# Reworking a nanobody against an ArsR family transcription regulator

The target, an ArsR family regulator from Bacillales (possibly a single domain): MQDIFKAMADPTRREIISILIQQDLTVKEINKRINIPDSTLSHHLEILYRSGLVSKRRSGTFILYSASLSVLEEFIAFISLKFTKT

The starting nanobody: QVQLVESGGGLVQAGGSLRLSCAASGSDVSENSFGWYRQAPGKQRELVAAILRLGYLYYADSVKGRFTISRDNAKNTVYLQMNSLKPGDTAVYYCNLVSVAGLGVEQYWGQGTQVTVSS

Here is the predicted structure of the unmutated complex.
């Protein structure tokens, strides 16, 4: 869970998740929207991948990234359990 | 209608063990996240353990290494195994089910079961 919180703390990573919720994208397509150095984007995608908030799959010669809705739902469930008024 | 019924509470000596059960009906435990809370007299209800739908486990620092949350999908039941009990564990224990669907979050509570740990 801590890795998910750390991944969500960065505004660029939140924007990447927001984009990927709408559509699966390649790194090039993500960077058309975010427009940051390639090494910086690669670093953000690695953090998101290690947290489970994004997944990736091969499509032909390139890699498609997607947001993990199930991991987002886990995050929401944890917040609901931890911070609910009792 | 989702319903939760806790059981397994009682009086136990310090150092003893109890297993609490949270029997669910109207929803599958495999499709939901669960928390065990406790409330001592005059204190706020606190989360002590959680098991999320995909298997993530949470424990409060005060119970780590002593309490274990688990579920049995066949019996549609969530458990709290409480070992090495201390007088400070005395409380009413409540089960909570969290369902996440789209933008909505629904929570359901049981009636609670009393645990009393004597010195």
């Amino acid at each position: 869970m801590q890795d998910i919180f750390k991944a969500m703390a960065d505004p660029t990573r939140r924007e990447i998740i927001s984009i990927l919720i709408q559509q699966d994208l390649t790194v090039k397509e993500i960077n058309k929207r975010i427009n940051i150095p390639d090494s910086t984007l690669s670093h953000h995608l690695e953090i998101l991948y290690r947290s489970g908030l994004v997944s990736k799959r091969r499509s032909g010669t390139f890699i498609l990234y997607s947001a993990s809705l199930s991991v987002l739902e886990e995050f929401i469930a944890f917040i609901s359990l931890k911070f609910t008024k009792t | 209608q989702v319903q939760l019924v806790e059981s397994g509470g009682g009086l136990v000596q310090a150092g003893g063990s109890l297993r609490l059960s949270c029997a669910a009906s109207g929803s599958d435990v495999s499709e939901n996240s669960f928390g065990w809370y406790r409330q001592a007299p005059g204190k706020q209800r606190e989360l002590v353990a959680a098991i999320l739908r995909l298997g993530y486990l949470y424990y409060a620092d005060s119970v780590k290494g002593r309490f274990t949350i688990s579920r049995d999908n066949a019996k549609n039941t969530v458990y709290l195994q409480m070992n090495s009990l201390k007088p400070g564990d005395t409380a009413v224990y409540y089960c909570n089910l969290v369902s996440v669907a789209g933008l909505g979050v629904e929570q359901y509570w049981g009636q609670g079961t009393q645990v009393t740990v004597s010195s």

The site centres on a helix near the target's C-terminus, with acidic Glu73 and Glu74 at one end, hydrophobic Ile76, Ala77, Phe78 and Leu81 in the middle, and Lys82 leading into the tail. The nanobody covers it with CDR2, CDR3 and several framework residues.

Numbering is sequential along each chain, without an antibody scheme. Below, Met1 and residues 69 to 86 are the target's, and all others are the binder's. Every structure and outcome comes from prediction, not measurement. Each design is compared with the parent sequence, meaning the best so far.

## 1. Positions 28 and 107

With serine in place of Asp28 and lysine in place of Gln107, predicted affinity is about level. Position 28, in CDR1, has no steady contact either way. In CDR3, lysine reproduces glutamine's hydrogen bonds to the target's Ser80 backbone and Thr84, so one donor seems to stand in for another.

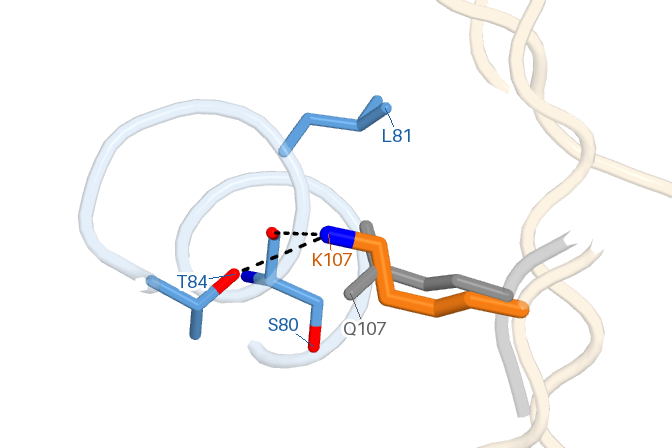
Lysine (orange) in place of Gln107 (gray), with the target's Ser80, Leu81 and Thr84 in blue. Dashes in these pictures mark polar contacts in a single prediction; the text follows the consensus of the predictions, so the two can differ.

## 2. Positions 56, 58 and 103

The binder with asparagine in place of Tyr56, aspartate in place of Tyr58 and phenylalanine in place of Leu103 is predicted to roughly match the parent sequence. In CDR2, Asn56 trades packing against Met1 and Phe78 for a hydrogen bond to Glu74. Asp58 still touches Phe78 and turns a hydrogen bond with Lys82 into a salt bridge. Phe103, in CDR3, finds no steady partner, and Gln107 loses its bond to Ser80. Gains and losses may cancel.

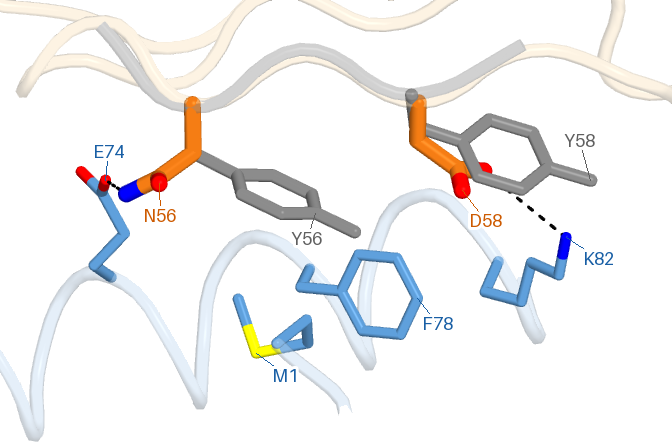
Aspartate in place of Tyr58 and asparagine in place of Tyr56, near target Met1, Glu74, Phe78 and Lys82.

## 3. Positions 53, 58 and 103

For the variant with serine in place of Arg53, aspartate in place of Tyr58 and phenylalanine in place of Leu103, computed affinity is about unchanged. CDR2 gives up Arg53's salt bridge to Glu73, while Asp58 pairs with Lys82. This time Phe103 settles against Leu69, Leu72, Glu73 and Ile76, which may offset the loss.

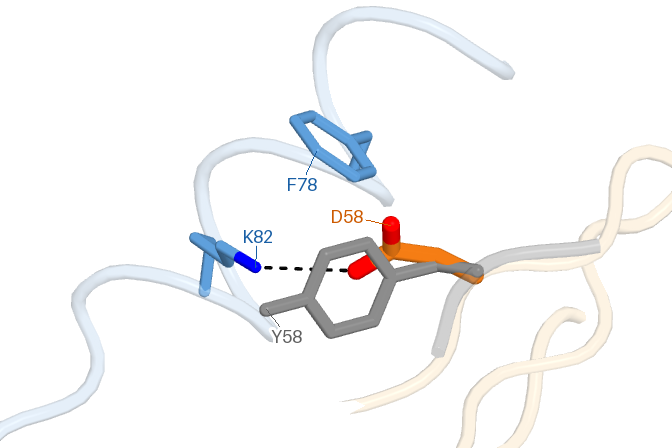
Aspartate in place of Tyr58, beside target Phe78 and Lys82.

## 4. Positions 56, 58 and 101

The predicted effect of asparagine in place of Tyr56, aspartate in place of Tyr58 and histidine in place of Ala101 is roughly neutral. CDR2 makes much the same trade as in design 2. In CDR3, His101 only grazes Glu73, the Gly102 backbone gains a hydrogen bond to that glutamate, and Gln107 again releases Ser80. The starting nanobody remains the parent sequence.

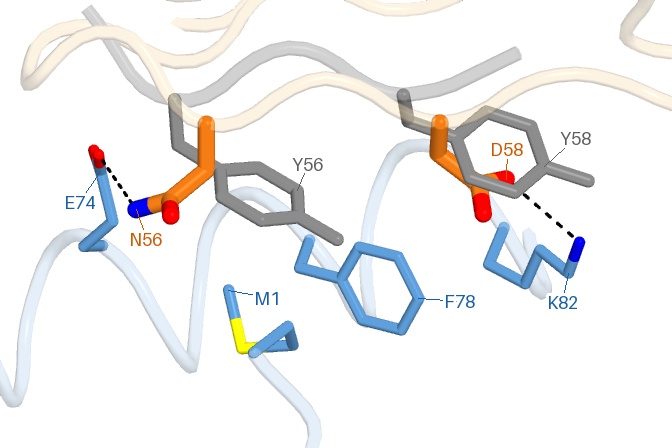
Aspartate in place of Tyr58 and asparagine in place of Tyr56, with target Met1, Glu74, Phe78 and Lys82.

## 5. Positions 54 and 107

One would expect the variant with serine in place of Leu54 and arginine in place of Gln107 to bind more tightly. Leucine lies against Ser70 and Glu74, polar company for a greasy side chain. Serine keeps the backbone hydrogen bond to Glu74 and adds its hydroxyl as a donor, plausibly a better match. Arg107 holds the Ser80 backbone, while Gly102 reaches Glu73 and Leu103 meets Ile76. Neither replacement is tested alone, and both carry forward.

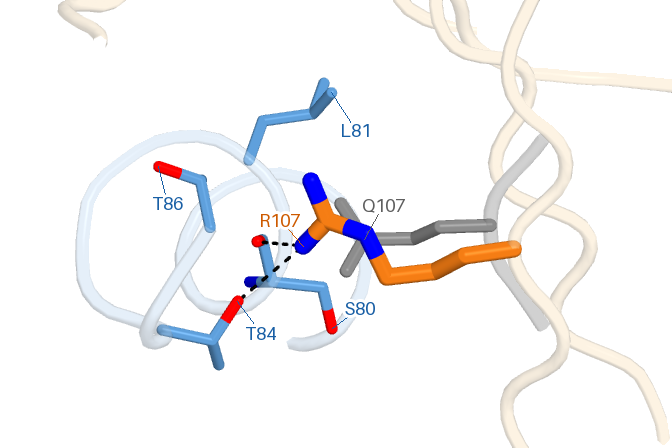
Arginine in place of Gln107, near target Ser80, Leu81, Thr84 and Thr86.

## 6. Positions 58 and 102

Aspartate in place of Tyr58, with arginine in place of Gly102, benefits predicted affinity. Asp58 again offers Lys82 an opposite charge while staying against Phru78. Arg102 makes no steady contact, and glycine's backbone bond to Glu73 goes. The salt bridge is a tempting explanation, but it also appears in designs 2 to 4 without a net gain, so the credit stays with the pair. Both join the parent sequence.

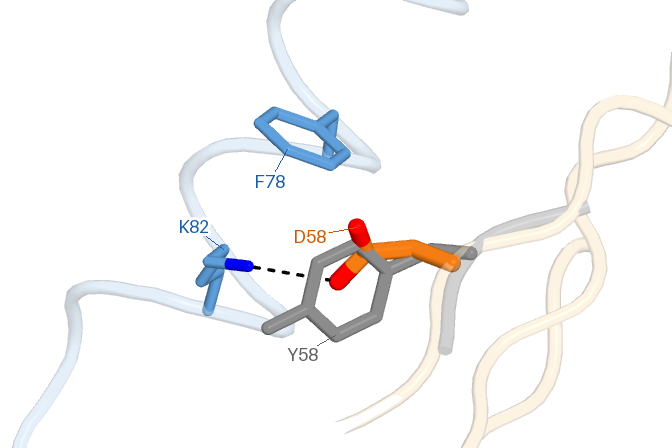
Aspartate in place of Tyr58, with target Phe78 and Lys82.

## 7. Positions 56, 58 and 107

With asparagine in place of Tyr56, tyrosine in place of Asp58 and glutamate in place of Arg107, predicted affinity is sharply down. Position 56 leaves Met1 and Phe78, and the Lys82 salt bridge reverts to a hydrogen bond. Arg107 bonds to both Ser80 and Thr84 in the current parent sequence, whereas glutamate, unable to donate to a backbone carbonyl, keeps only Thr84. These losses probably add up.

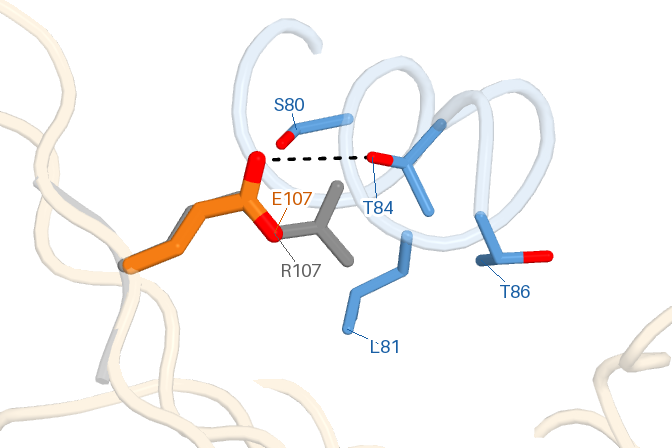
Glutamate in place of Arg107, near target Ser80, Leu81, Thr84 and Thr86.

## 8. Positions 53 and 54

The binder with serine in place of Arg53 and valine in place of Ser54 is predicted to fall far short of the parent sequence. Ser53 hydrogen-bonds to Glu74 but forfeits the Glu73 salt bridge, and Val54 rests against Glu74 without bonding to it. This acidic patch appears to reward charge and hydrogen bonding.

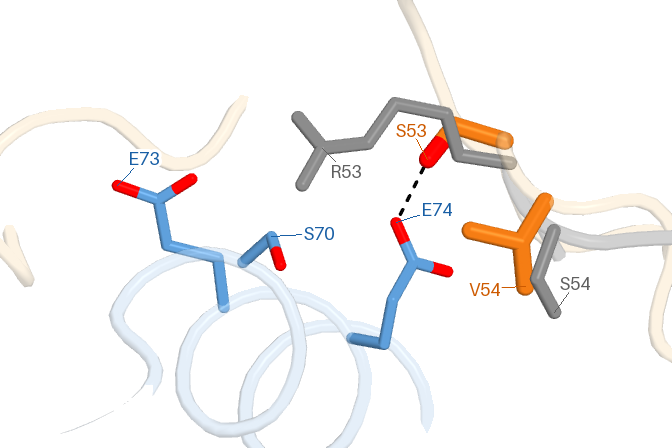
Serine in place of Arg53 and valine in place of Ser54, by target Ser70, Glu73 and Glu74.

## 9. Positions 52 and 100

For the variant with phenylalanine in place of Leu52 and proline in place of Val100, computed affinity decreases greatly. The larger ring reaches Leu81, but neighbouring Arg53 and Ser54 lose their backbone bonds to Glu74, suggesting that CDR2 is displaced. In CDR3, proline gives up valine's hydrophobic contact with Ile76 and Ala77.

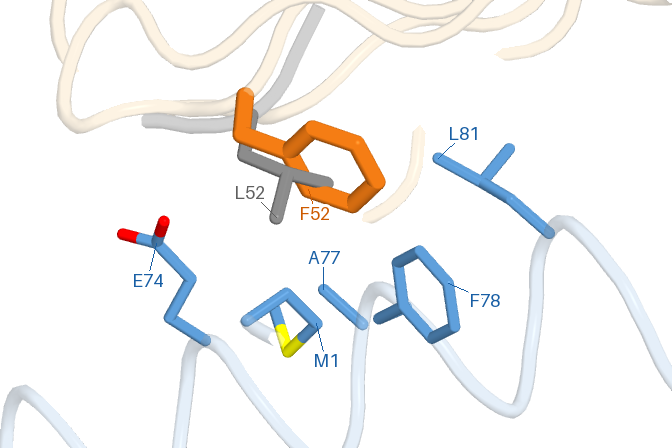
Phenylalanine in place of Leu52, among target Glu74, Ala77, Phe78 and Leu81.

## 10. Positions 35 and 101

The effect of phenylalanine in place of Gly35 and threonine in place of Ala101 is a large reduction in predicted binding. The complex cannot be modelled reliably, so the new contacts are unknown. Gly35, in CDR1, lies just within reach of Leu81, and a ring may not fit there.

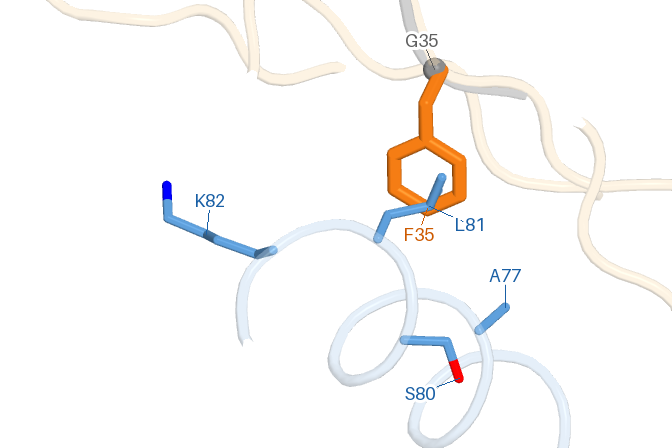
Phenylalanine in place of Gly35, overlaid on the parent sequence's pose, with target Ala77, Ser80, Leu81 and Lys82.

## 11. Positions 33 and 53

One would expect the variant with aspartate in place of Ser33 and lysine in place of Arg53 to bind more weakly. Asp33, in CDR1, sets a charge against nonpolar Ala77. Lysine stays positive yet only brushes Glu73, so arginine's reach and shape may matter. Leu52 also slips off Ala77 and Phe78.

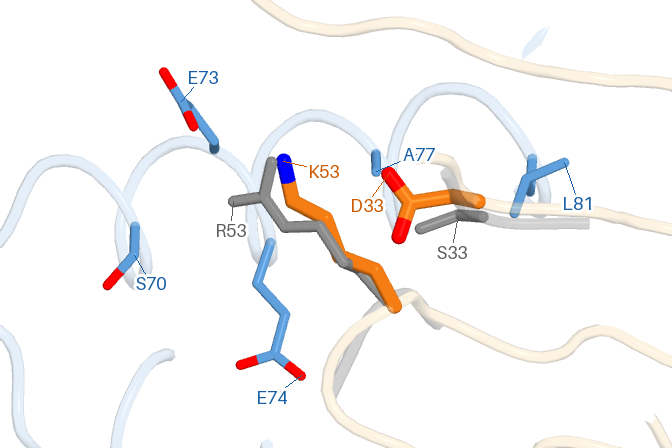
Lysine in place of Arg53 and aspartate in place of Ser33, near target Glu73, Glu74, Ala77 and Leu81.

## 12. Positions 33, 35 and 53

Valine in place of Ser33, glutamate in place of Gly35 and tyrosine in place of Arg53 are together highly detrimental to predicted affinity. No trustworthy pose emerges, so any explanation is tentative. Glutamate would bring charge and bulk close to Leu81, and tyrosine cannot form a salt bridge with Glu73.

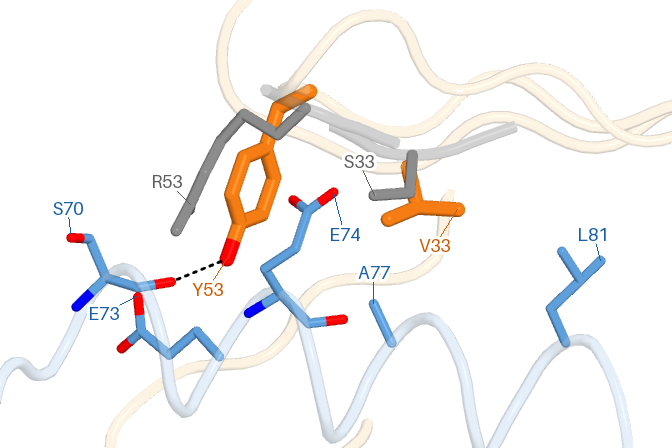
Tyrosine in place of Arg53 and valine in place of Ser33, with target Glu73, Glu74, Ala77 and Leu81.

## 13. Positions 54 and 107

With isoleucine in place of Ser54 and tyrosine in place of Arg107, predicted affinity drops steeply. Isoleucine keeps the backbone bond to Glu74 but has no hydroxyl to offer. Tyrosine leans on and bonds to Ser80, losing arginine's links to that residue's backbone and to Thr84. A new salt bridge from Arg53 to Glu74 apparently fails to compensate.

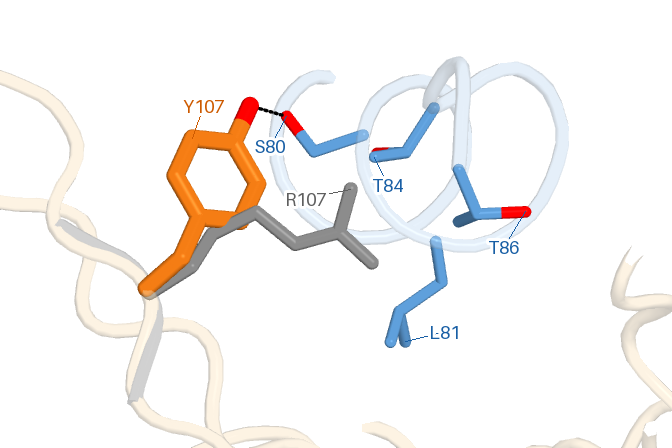
Tyrosine in place of Arg107, near target Ser80, Leu81, Thr84 and Thr86.

## 14. Positions 103, 104 and 107

The binder with phenylalanine in place of Leu103, isoleucine in place of Gly104 and aspartate in place of Arg107 is predicted to outbind the parent sequence. Where leucine has no steady contact, Phe103 covers the largely hydrophobic patch of Leu69, Leu72, Glu73 and Ile76. Ile104 stays unengaged.

Asp107 leaves Ser80 and Thr84 for a salt bridge with the target's Lys85, which also gains contacts from the binder's Tyr37, Arg45 and Asn96. Glutamate in design 7 does not make this bridge, so negative charge alone does not guarantee it. Both the ring and the new hold on the tail plausibly help, and all three replacements carry forward.

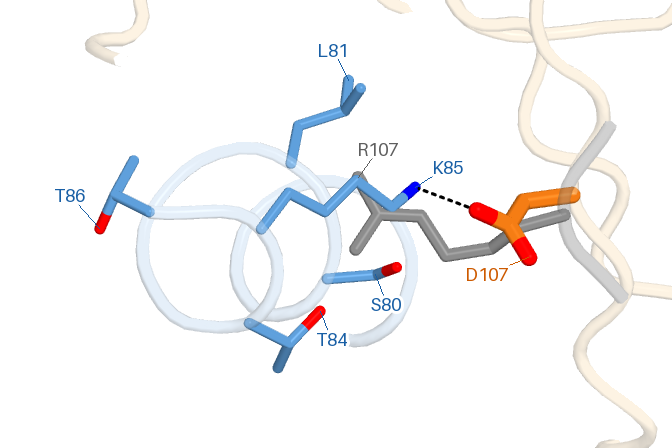
Aspartate in place of Arg107, with target Ser80, Thr84, Lys85 and Thr86.

## 15. Positions 35 and 107

For the variant with arginine in place of Gly35 and tyrosine in place of Asp107, computed affinity is far lower, and the binding mode is uncertain. Tyrosine removes the charge that pairs with Lys85, while arginine probably crowds Leu81.

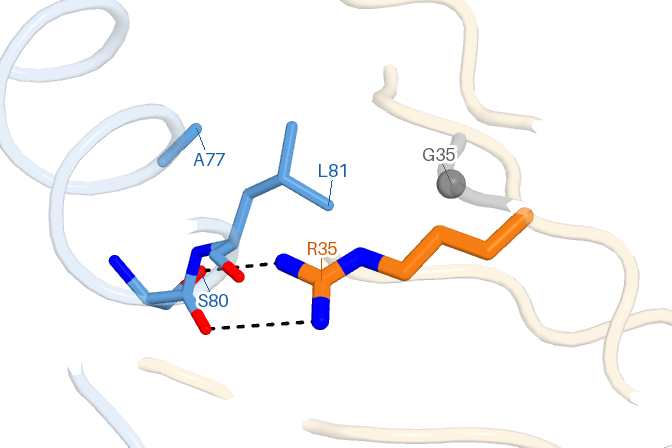
Arginine in place of Gly35, near target Ala77, Ser80 and Leu81.

## 16. Positions 33 and 35

The effect of threonine in place of Ser33 and arginine in place of Gly35 is a severe loss of predicted binding, again without a dependable pose. Asp107 is intact here and threonine adds only a methyl group, which strengthens the suspicion that position 35 has little room.

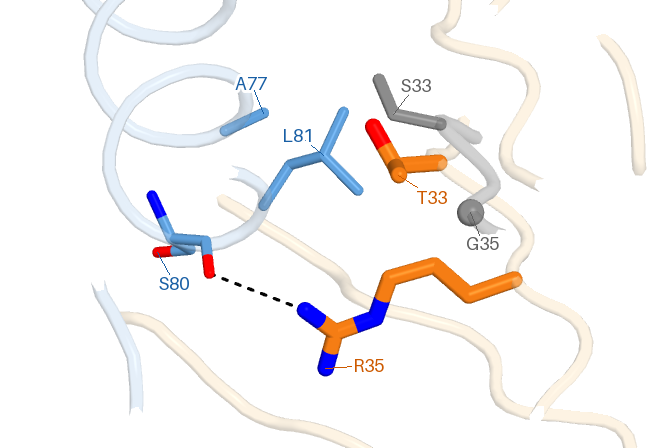
Arginine in place of Gly35 and threonine in place of Ser33, by target Ala77, Ser80 and Leu81.

## 17. Positions 54, 56 and 100

One would expect the variant with asparagine in place of Ser54, alanine in place of Tyr56 and isoleucine in place of Val100 to bind less tightly. Isoleucine preserves valine's contacts with Glu73, Ile76 and Ala77. The likelier costs are the missing side-chain bond from position 54 to Glu74, and an alanine too short to reach Met1 and Phe78.

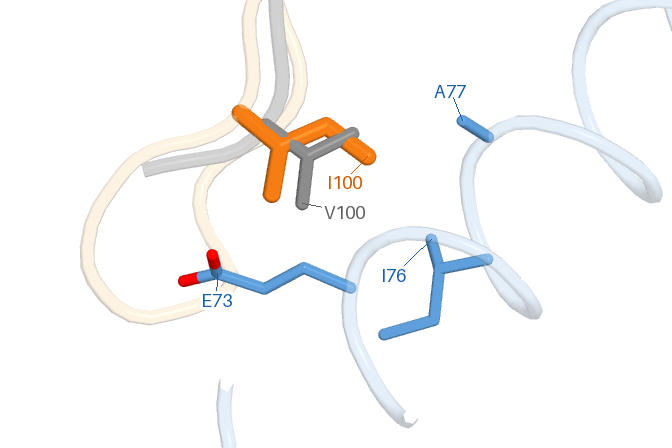
Isoleucine in place of Val100, against target Glu73, Ile76 and Ala77.

## 18. Positions 34 and 103

Proline in place of Phe34, with histidine in place of Phe103, is strongly detrimental to predicted affinity. The more polar histidine lets go of the patch around Leu69 and Leu72, and Asn96 loses its bond to Lys85. Position 34 hardly meets Leu81 either way, though proline could distort the nanobody's own backbone.

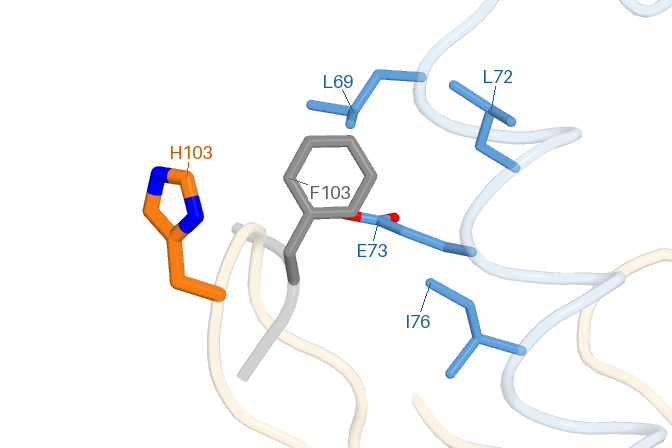
Histidine in place of Phe103, with target Leu69, Leu72, Glu73 and Ile76.

## What this target wants

The best overall is design 14: QVQLVESGGGLVQAGGSLRLSCAASGSDVSENSFGWYRQAPGKQRELVAAILRSGYLDYADSVKGRFTISRDNAKNTVYLQMNSLKPGDTAVYYCNLVSVARFIVEDYWGQGTQVTVSS

It differs from the start by Ser54, Asp58, Arg102, Phe103, Ile104 and Asp107. It is predicted to bind far better than the starting nanobody, with moderate confidence in the modelled interface.

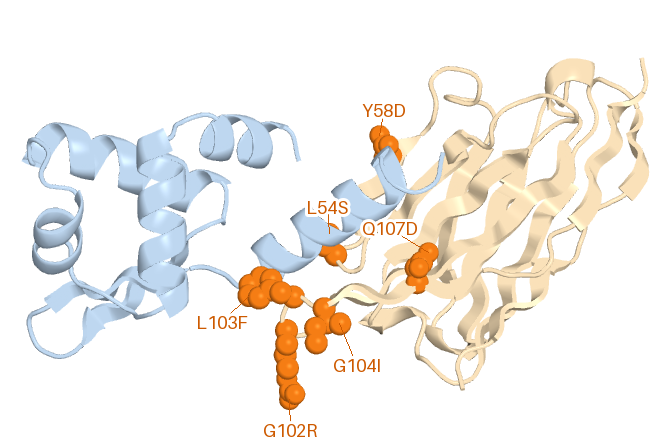
The final complex, target pale blue and binder pale orange, with side chains that differ from the start as orange spheres.

The predictions favor hydrophobic cover along the target helix: Phe103 over Leu69, Leu72 and Ile76, Val100 and Val98 along Ile76, Ala77 and Leu81, Leu52 and Tyr56 on Phe78, and Tyr37 on Leu81. Around that core they favor complementary polar groups, with arginine at 53 for Glu73, a small hydroxyl at 54 for Glu74, and aspartates at 58 and 107 for Lys82 and Lys85. The contacts say little for Ile104, and Arg102 engages Glu73 only through its backbone in the final model.

Because replacements always come in groups, rules for single positions remain inferences. With that caution, the predictions favor keeping glycine at 35 and avoiding branched hydrophobic residues at 54, short side chains at 56, tyrosine at 107, histidine at 103 and proline at 34 or 100.